Interviewer: A glutamate on the target meets the backbone of three consecutive binder residues. That target is the signal-terminating chemotaxis phosphatase from Bacillales, and the binder is a nanobody, numbered sequentially here rather than by an antibody scheme.

Target sequence: MHLFERLGEFKLDVLKEVGNIGAGNAATALSRLLNRPIDMAVPKVRLLPFEEIADEVGGAEHVVIAIYFRVEGDAPSHLFFMFDTDAAKRLLSHLEALPSDTSQCFNDMELSALSEIGNILAGSYLSSLADFTHMAMSPTVPQLAIDMAGAVLNYGIMQYGEMGDSALLIDTKFLQDCDEVQGTFFLIPDPDSFDKIFAALGVPFE

Starting nanobody: QVQLQESGGGLVQAGGSLRLSCAASGSGSNILGMGWYRQAPGKQREFVAISGLLLQNIAGSVKGRFTISRDNAKNTVYLQMNSLEPEDTAVYYCNVFSFANDYWGQGTQVTVSA

Backbone model:
């Protein structure tokens, strides 16, 4: 059964609202931690076959920074947040407590800062989704990698087994002191989790 | 629901030091950041310092003199204020936030005499 045949236009609109609420929560939290205005664009929400994810981030051989979370609870899933290394360095350049070598390498404090930012982002989107679905959905401790996008995607499979056939993509873009940072969330439900999530989104409100 | 207990304020001579602390209790979930703002009489509240789990930011006007630290086991944040100046005189407010909630302390007075 093809994903698009099972997904109505109404459920896509709900997911866009989930993303918008998650983006707002994330922007608020990051603005306080960074003590500067953070605006987030209305996220673009799309459904993609798993095979197309690498192309969305520049190709399977494109080097990305990826922050990976296992989502546990009622609908186990994989969650990736991916952005390029230049975007990560720009994001970190505004943090006073992180003097760093601006070469291609990231030190332990920079990696920890990226993990904290990723946790805020993941928590915001999952909390919004959990509220709309009334499901328990909790991210694990993040794992961070700097590698080719194809290698990063295979890591989730090797660590936790199968990914489902489809990914929910949430394009995330935010402004920090006129700098634009763009990254992409991919929620990849386990094979049996996708139906649970979308059934929960389709339940009539009482 | 988070309850905040602030301490450490008072009167100090210029050049002296104070350490503020703020303990959060009552909720065990998902505090993202803890920090301080201050408000001098007749002025707007201004940012002083904030700490996430690892991320920290300190206002430029106090950088080098103030440091922020956090004891995650006690849900307590500390502001060490060194080389105090009369211009640091203000009410210092603890701020603690999560995704859904924003909590403010009642404030503690810091007075720096010449």
């Amino acid at each position: 059964m093809h994903l698009f045949e099972r997904l109505g236009e109404f459920k896509l609109d709900v997911l866009k609202e989930v993303g918008n609420i998650g983006a707002g929560n994330a922007a608020t939290a990051l603005s306080r931690l960074l003590n500067r205005p953070i605006d987030m664009a209305v996220p673009k929400v799309r459904l993609l076959p798993f095979e197309e994810i690498a192309d969305e981030v520049g190709g399977a051989e494109h080097v990305v920074i990826a922050i990976y979370f296992r989502v546990e609870g009622d609908a186990p899933s994989h969650l990736f947040f991916m952005f390029d290394t230049d975007a990560a360095k720009r994001l970190l350049s505004h943090l006073e407590a992180l003097p760093s070598d601006t070469s291609q390498c990231f030190n332990d404090m920079e990696l920890s800062a990226l993990s904290e930012i990723g946790n805020i982002l993941a928590g915001s989107y999952l909390s919004s989704l959990a509220d709309f679905t009334h499901m328990a959905m909790s991210p694990t401790v993040p794992q961070l990698a700097i590698d080719m996008a194809g290698a990063v995607l295979n890591y989730g499979i090797m660590q936790y087994g199968e990914m489902g056939d489809s990914a929910l993509l949430i394009d995330t873009k935010f402004l920090q002191d006129c700098d634009e940072v763009q990254g992409t969330f991919f929620l990849i439900p386990d094979p049996d989790s996708f139906d649970k999530i979308f059934a929960a989104l389709g339940v009539p409100f009482e | 629901q988070v309850q905040l207990q602030e301490s450490g304020g008072g009167l100090v001579q210029a050049g002296g030091s104070l350490r503020l602390s703020c303990a959060a209790s009552g909720s065990g979930s998902n505090i993202l950041g803890m920090g301080w703002y201050r408000q001098a009489p007749g002025k707007q509240r201004e940012f002083v310092a904030i700490s996430g789990l690892l991320l920290q930011n300190i206002a430029g006007s106090v950088k080098g003199r103030f440091t922020i630290s956090r004891d995650n086991a006690k849900n307590t944040v500390y502001l060490q204020m060194n080389s105090l100046e009369p211009e640091d005189t203000a009410v210092y407010y603890c701020n603690v936030f999560s995704f859904a909630n924003d909590y403010w302390g009642q404030g503690t007075q810091v007075t720096v005499s010449a």

How do the two fit together?

Designer: The glutamate is Glu116, hydrogen-bonded to the binder's Leu53, Leu54 and Leu55 in CDR2, the second binding loop. CDR3 covers the target's Ala29, Arg32 and Leu33 and reaches Ile120. All the structures and binding effects we discuss are computed, and none is a laboratory measurement.

Interviewer: Each round mutates the running best, initially the starting nanobody. What about leucine in place of Phe97?

Designer: This CDR3 ring rests against the target's Ala29, Arg32 and Leu33. Predicted affinity is about unchanged, so phenylalanine stays. Leucine keeps Ala29 and Arg32 but loses Leu33, while the binder's Leu32 takes over the target's Ile120 from binder Phe99. A smaller hydrophobic side chain apparently suffices.

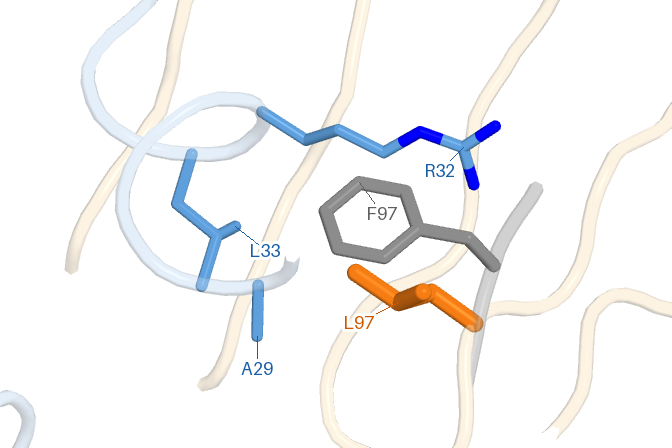
Leucine (orange) in place of Phe97 (gray), with target Ala29, Arg32 and Leu33 in blue. Dashes in these pictures mark polar contacts in a single prediction; the text follows the consensus of the predictions, so the two can differ.

Interviewer: And proline in place of Phe97, facing those same residues?

Designer: That is predicted to weaken binding greatly, and no reliable bound arrangement emerges. Proline offers little reach and restricts the backbone, which may distort CDR3.

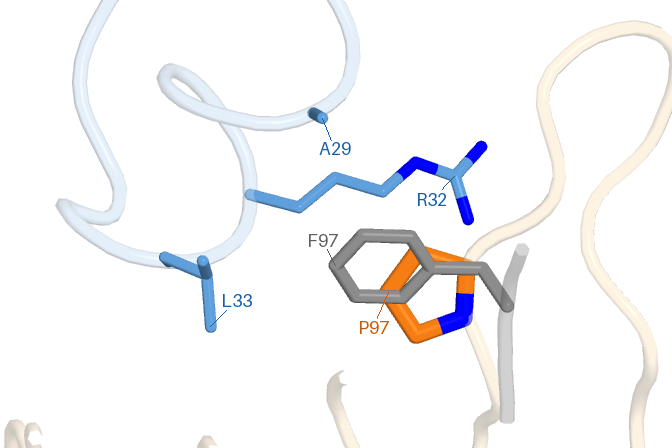
Proline in place of Phe97, overlaid on the earlier pose beside target Ala29, Arg32 and Leu33.

Interviewer: What does proline in place of Ser51 do?

Designer: This CDR2 serine only grazes the target's Leu33. The mutation is disfavored by the calculation, and the binder's placement becomes uncertain. With so little direct contact to lose, altered loop shape is the likelier cause.

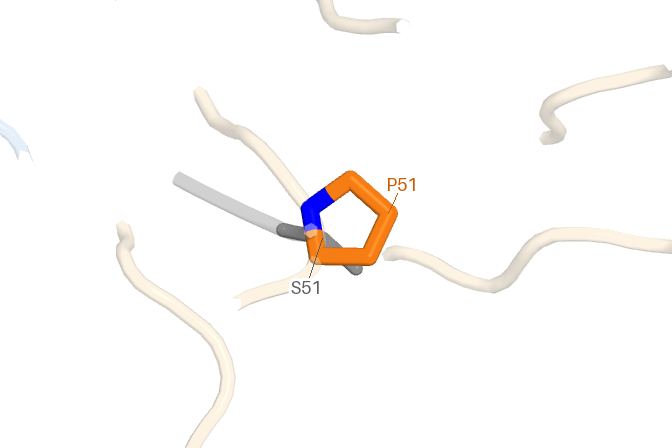
Proline in place of Ser51, with no target residue near enough to draw.

Interviewer: How about aspartate in place of Asn95?

Designer: Asn95, in CDR3, lies just within reach of the target's Arg32. Predicted affinity holds roughly level, and asparagine stays. Aspartate does form a salt bridge with Arg32, but the cost of stripping water from the charges may cancel the benefit.

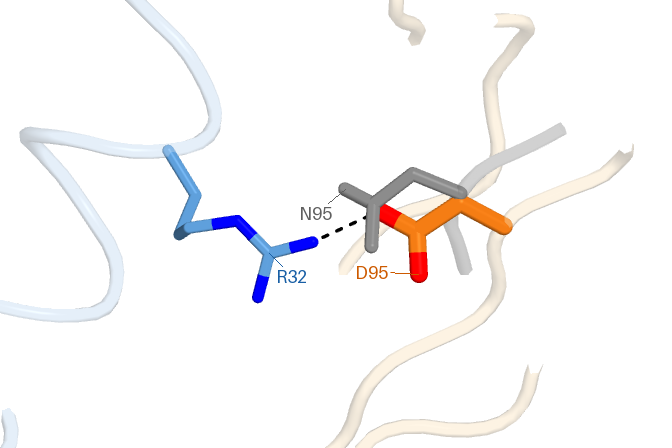
Aspartate in place of Asn95, beside target Arg32.

Interviewer: What happens with glutamine in place of Phe97?

Designer: Replacing the ring that covers the target's Ala29, Arg32 and Leu33 decreases predicted affinity. There is no dependable model of the new contacts, though a polar amide plausibly suits this largely hydrophobic patch less well than phenylalanine or leucine.

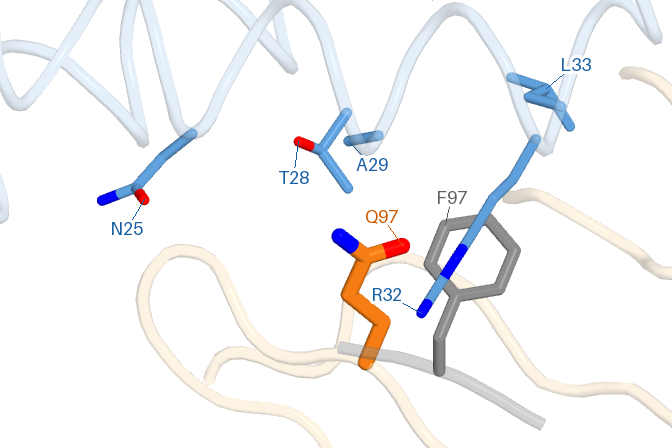
Glutamine in place of Phe97, with target Asn25, Thr28, Ala29, Arg32 and Leu33.

Interviewer: And lysine in place of Gly52?

Designer: The glycine, in CDR2, lightly brushes the target's Leu33 and Glu116. Lysine is strongly disfavored by the calculation, which cannot place the binder with confidence. Despite the nearby negative charge, there may be too little room for a long side chain.

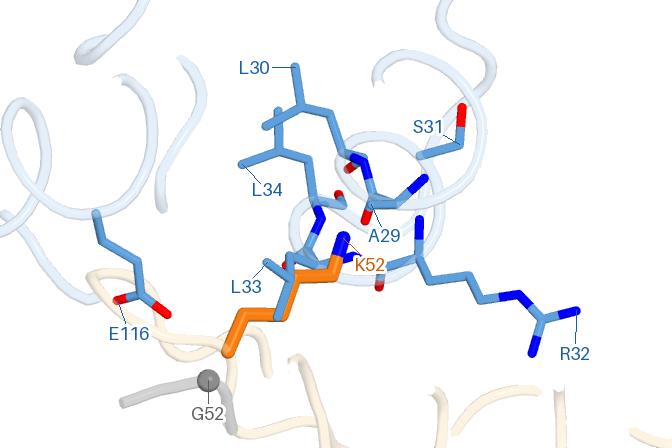
Lysine in place of Gly52, overlaid on the earlier pose near target Ala29 through Leu34 and Glu116.

Interviewer: What about tyrosine in place of Phe99?

Designer: This CDR3 ring lies on the target's Ile120, Gly123 and Ser124. The mutation is predicted to strengthen binding and enters the running best. Tyrosine keeps those contacts and also reaches Ser127. Its hydroxyl probably suits the serine-rich surroundings, while its ring still covers the shallow surface at the glycine.

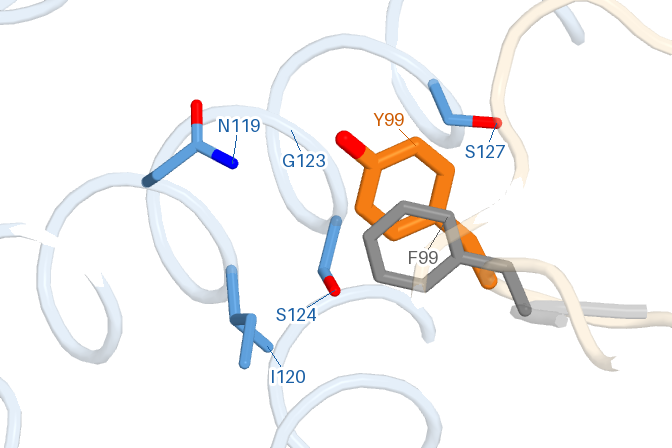
Tyrosine in place of Phe99, with target Ile120, Gly123, Ser124 and Ser127.

Interviewer: Suppose phenylalanine in place of Leu53, valine in place of Phe97 and phenylalanine in place of Tyr99 come together?

Designer: Beforehand, Leu53 bonds through its backbone to the target's Glu116, Phe97 touches Ala29 and Arg32, and Tyr99 spans the helix face from Ile120 to Ser127. Predicted affinity decreases sharply, with no trustworthy pose. Undoing the tyrosine and shrinking residue 97 may both contribute, but their shares cannot be separated from that of residue 53.

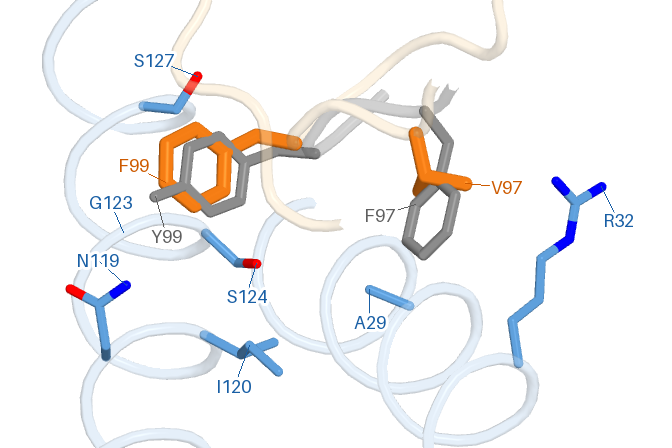
Phenylalanine in place of Tyr99 and valine in place of Phe97, with target Ala29, Arg32, Ile120, Gly123, Ser124 and Ser127.

Interviewer: What of isoleucine in place of Leu32, phenylalanine in place of Leu54 and threonine in place of Ala100?

Designer: Leu32, in CDR1, touches the target's Ile120. Leu54 contacts Ser112 and bonds to Glu116, and Ala100, in CDR3, skims Asn25. The combination is favored by the calculation, and all three carry forward. Isoleucine and phenylalanine keep their predecessors' partners, while threonine has no stable target contact, so the contacts don't explain the gain.

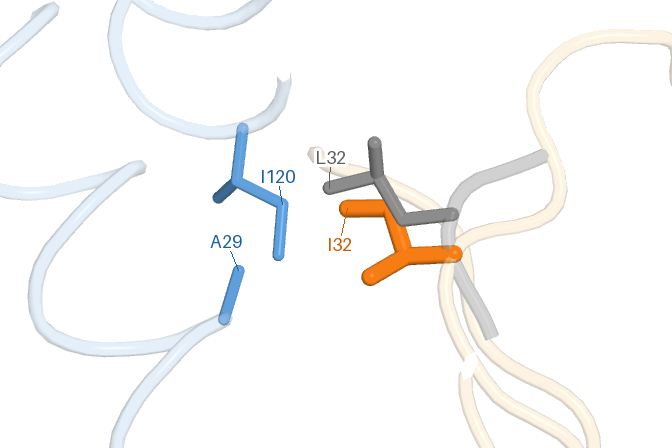
Isoleucine in place of Leu32, with target Ala29 and Ile120.

Interviewer: And phenylalanine in place of Leu53, leucine in place of Phe54 and isoleucine in place of Leu55?

Designer: All three positions hold the target's Glu116 through their backbone. Phe54 also touches Ser112, and Leu55 leans on Leu33, Ala113 and Glu116. This set is predicted to weaken binding and is dropped. The same contacts persist, leaving both the cause and the responsible mutation unclear.

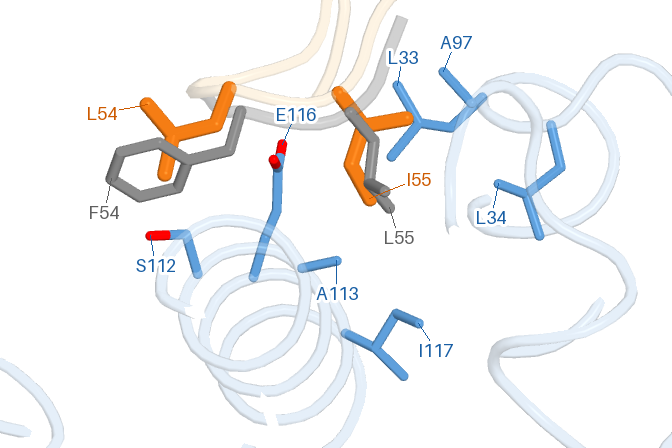
Isoleucine in place of Leu55 and leucine in place of Phe54, with target Leu33, Ser112, Ala113 and Glu116.

Interviewer: How does tryptophan in place of Gly52 fare?

Designer: Glycine has only marginal contact with the target's Leu33 and Glu116. With tryptophan, predicted affinity decreases greatly. The ring presses against Leu33, Glu116 and Ile120, and binder Phe54 gains packing on Glu116, but binder Ile32 loses the target's Ile120. The added bulk may disturb its neighbors more than its own contacts can repay.

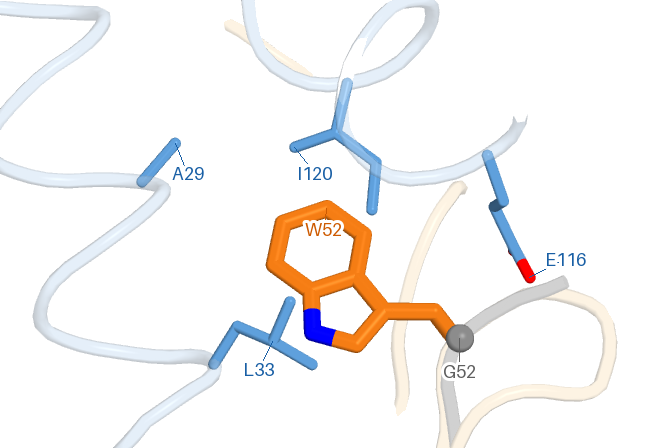
Tryptophan in place of Gly52, with target Ala29, Leu33, Glu116 and Ile120.

Interviewer: What about asparagine in place of Gly52, at that same lightly touching spot?

Designer: The calculation strongly disfavors it and yields no convincing pose. Since even a modest side chain fares badly, the position may need either glycine's small size or the backbone angles it readily adopts.

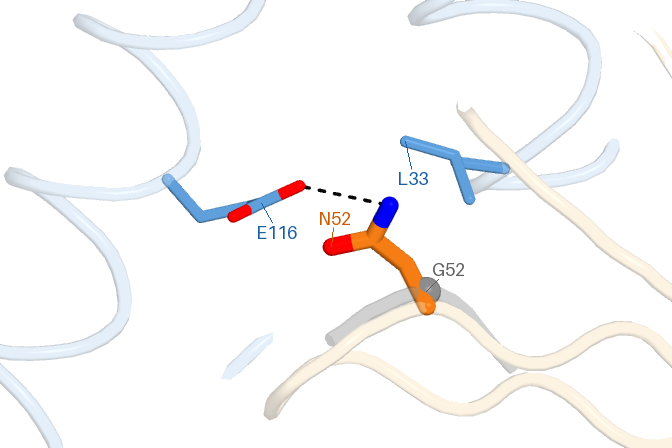
Asparagine in place of Gly52, beside target Leu33 and Glu116.

Interviewer: And glutamate in place of Phe97?

Designer: The ring sits over the target's Ala29, Arg32 and Leu33, and this replacement is predicted to weaken binding. Glutamate keeps Ala29 and forms a salt bridge with Arg32. Binder Phe54 gains contacts too, but neither residue 97 nor binder Leu55 now packs against the target's Leu33. Hydrophobic coverage seems worth more here than a charge pair.

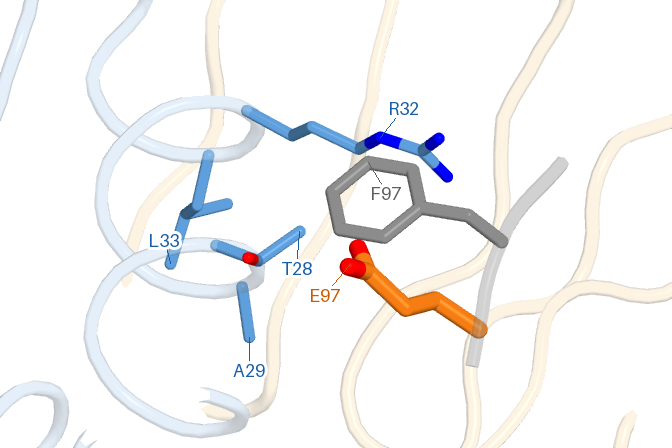
Glutamate in place of Phe97, with target Thr28, Ala29, Arg32 and Leu33.

Interviewer: What does phenylalanine in place of Leu55 do?

Designer: The leucine contacts the target's Leu33, Ala113 and Glu116. Predicted affinity increases, making this the running best. The ring gives up Leu33 but adds Leu34, Leu98 and Ser112, retaining Ala113, Glu116 and the backbone bond. Next door, binder Phe54 trades Ser112 for packing on Ser115, Glu116 and Asn119. The larger ring probably fills a hydrophobic recess more completely.

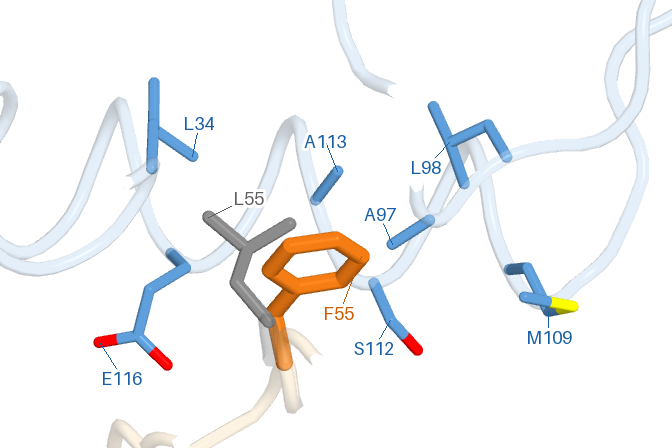
Phenylalanine in place of Leu55, with target Leu34, Leu98, Ser112, Ala113 and Glu116.

Interviewer: How about methionine in place of Gly52?

Designer: Glycine still just brushes the target's Leu33 and Glu116. Methionine is predicted to weaken binding substantially. It reaches Glu116 and Ile120, but binder Ile32 loses Ile120, binder Ile50 loses Leu33, and binder Phe55 exchanges Leu34 for Leu33. Even a flexible side chain appears to upset the surrounding fit.

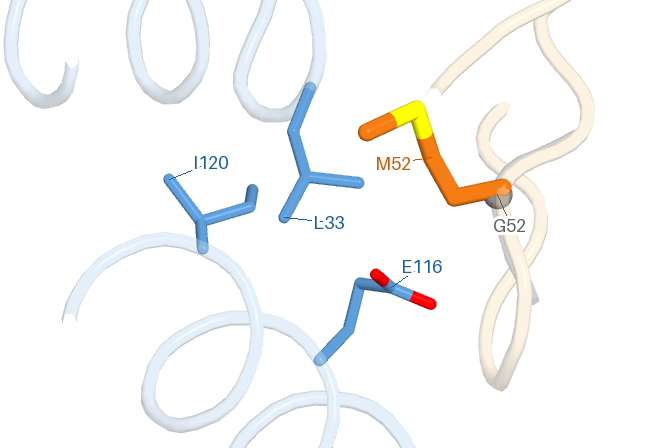
Methionine in place of Gly52, with target Leu33, Glu116 and Ile120.

Interviewer: What happens with leucine in place of Ile32?

Designer: Isoleucine touches the target's Ala29 and Ile120. The calculation has no clear preference, so isoleucine remains. Leucine only grazes Ala29, while binder Phe55 loses Ser112 and binder Tyr99 loses Asn25. Those contacts seem dispensable here, and isoleucine alone is unlikely to explain the gain from the triple mutation that introduced it.

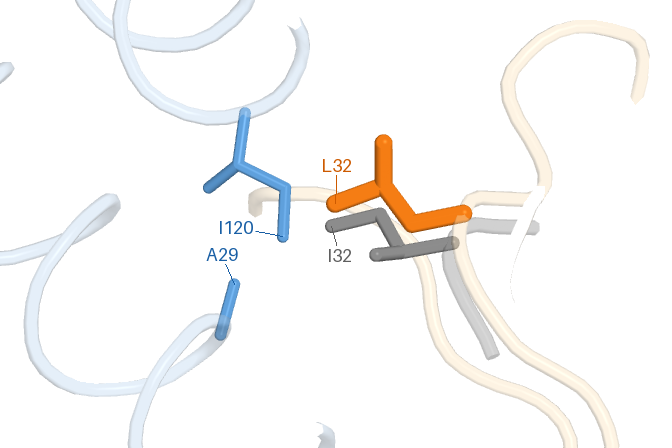
Leucine in place of Ile32, with target Ala29 and Ile120.

Interviewer: And proline in place of Ile50?

Designer: This CDR2 isoleucine rests on the target's Leu33. Predicted affinity decreases steeply, and the bound arrangement is unresolved. Proline removes a backbone hydrogen-bond donor as well as the branched side chain, so it may disrupt the strand leading into the loop.

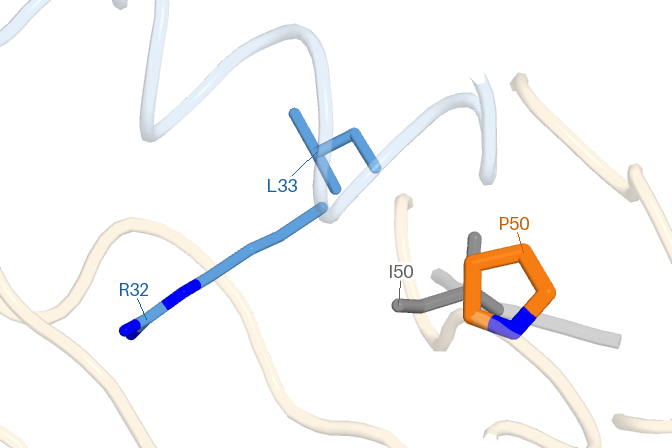
Proline in place of Ile50, beside target Arg32 and Leu33.

Interviewer: What about lysine in place of Phe55?

Designer: The ring nestles among the target's Leu34, Leu98, Ser112, Ala113 and Glu116. Lysine is heavily disfavored by the calculation. It keeps Ala113 and Glu116 and makes a salt bridge with Glu96, yet leaves Ser112 and both leucines. Binder Phe54 also loses Val141, and binder Tyr99 loses Asn25 and its hydrogen bond to Ile120. The charge pair apparently cannot replace the hydrophobic packing.

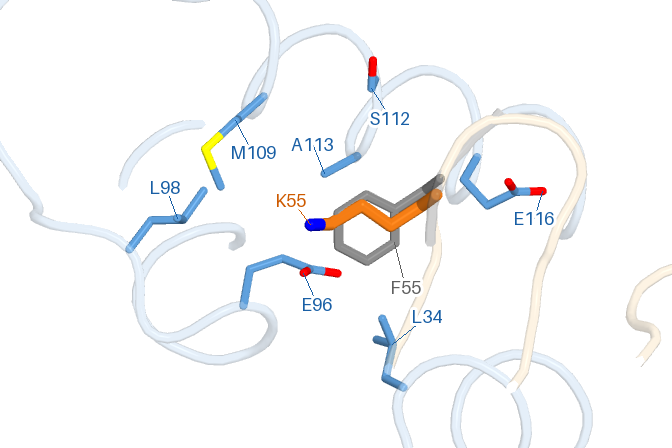
Lysine in place of Phe55, with target Leu34, Glu96, Leu98, Ser112, Ala113 and Glu116.

Interviewer: Which design comes out best overall?

Designer: It is this one: QVQLQESGGGLVQAGGSLRLSCAASGSGSNIIGMGWYRQAPGKQREFVAISGLFFQNIAGSVKGRFTISRDNAKNTVYLQMNSLEPEDTAVYYCNVFSYTNDYWGQGTQVTVSA

It carries isoleucine in place of Leu32, phenylalanine in place of both Leu54 and Leu55, tyrosine in place of Phe99 and threonine in place of Ala100. The calculation favors it greatly over the start, with moderate confidence in the modelled interface.

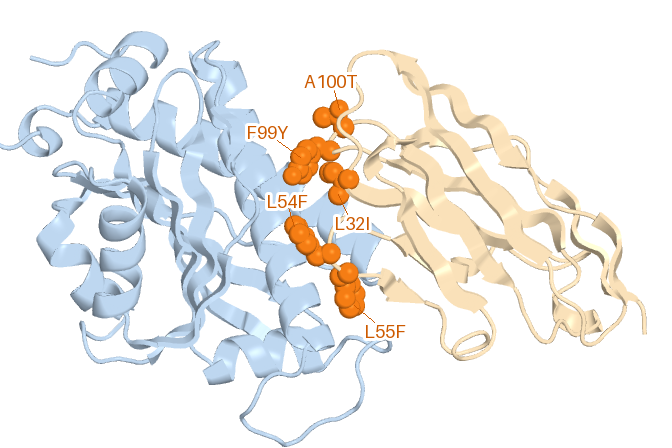
The whole final complex, with the target pale blue, the binder pale orange and side chains that differ from the start as orange spheres.

Interviewer: So what does this target want from a binder?

Designer: The predictions favor a CDR2 whose backbone at positions 53 to 55 holds the target's Glu116, with glycine at 52. They favor phenylalanine at 55, against the target's Leu34 and Leu98. Binder Phe54 lies on Ser115, Asn119, Val141 and Pro142, although its individual benefit is not isolated.

In CDR3, they favor a sizable hydrophobic residue at 97, phenylalanine or leucine, over the target's Ala29 and Arg32. At 99 they prefer tyrosine, which in the final model hydrogen-bonds to the target backbone at Ile120 and Ser124. The binder's Asn95 and Asp102 supply polar partners for the target's Arg32, while its Phe47, Ile50 and Asn57 line the target stretch from Leu33 to Asn35.

The predictions argue against replacing the binder's Gly52, against proline at 50, 51 or 97, and against polar or charged side chains at 55 or 97, even where a salt bridge forms.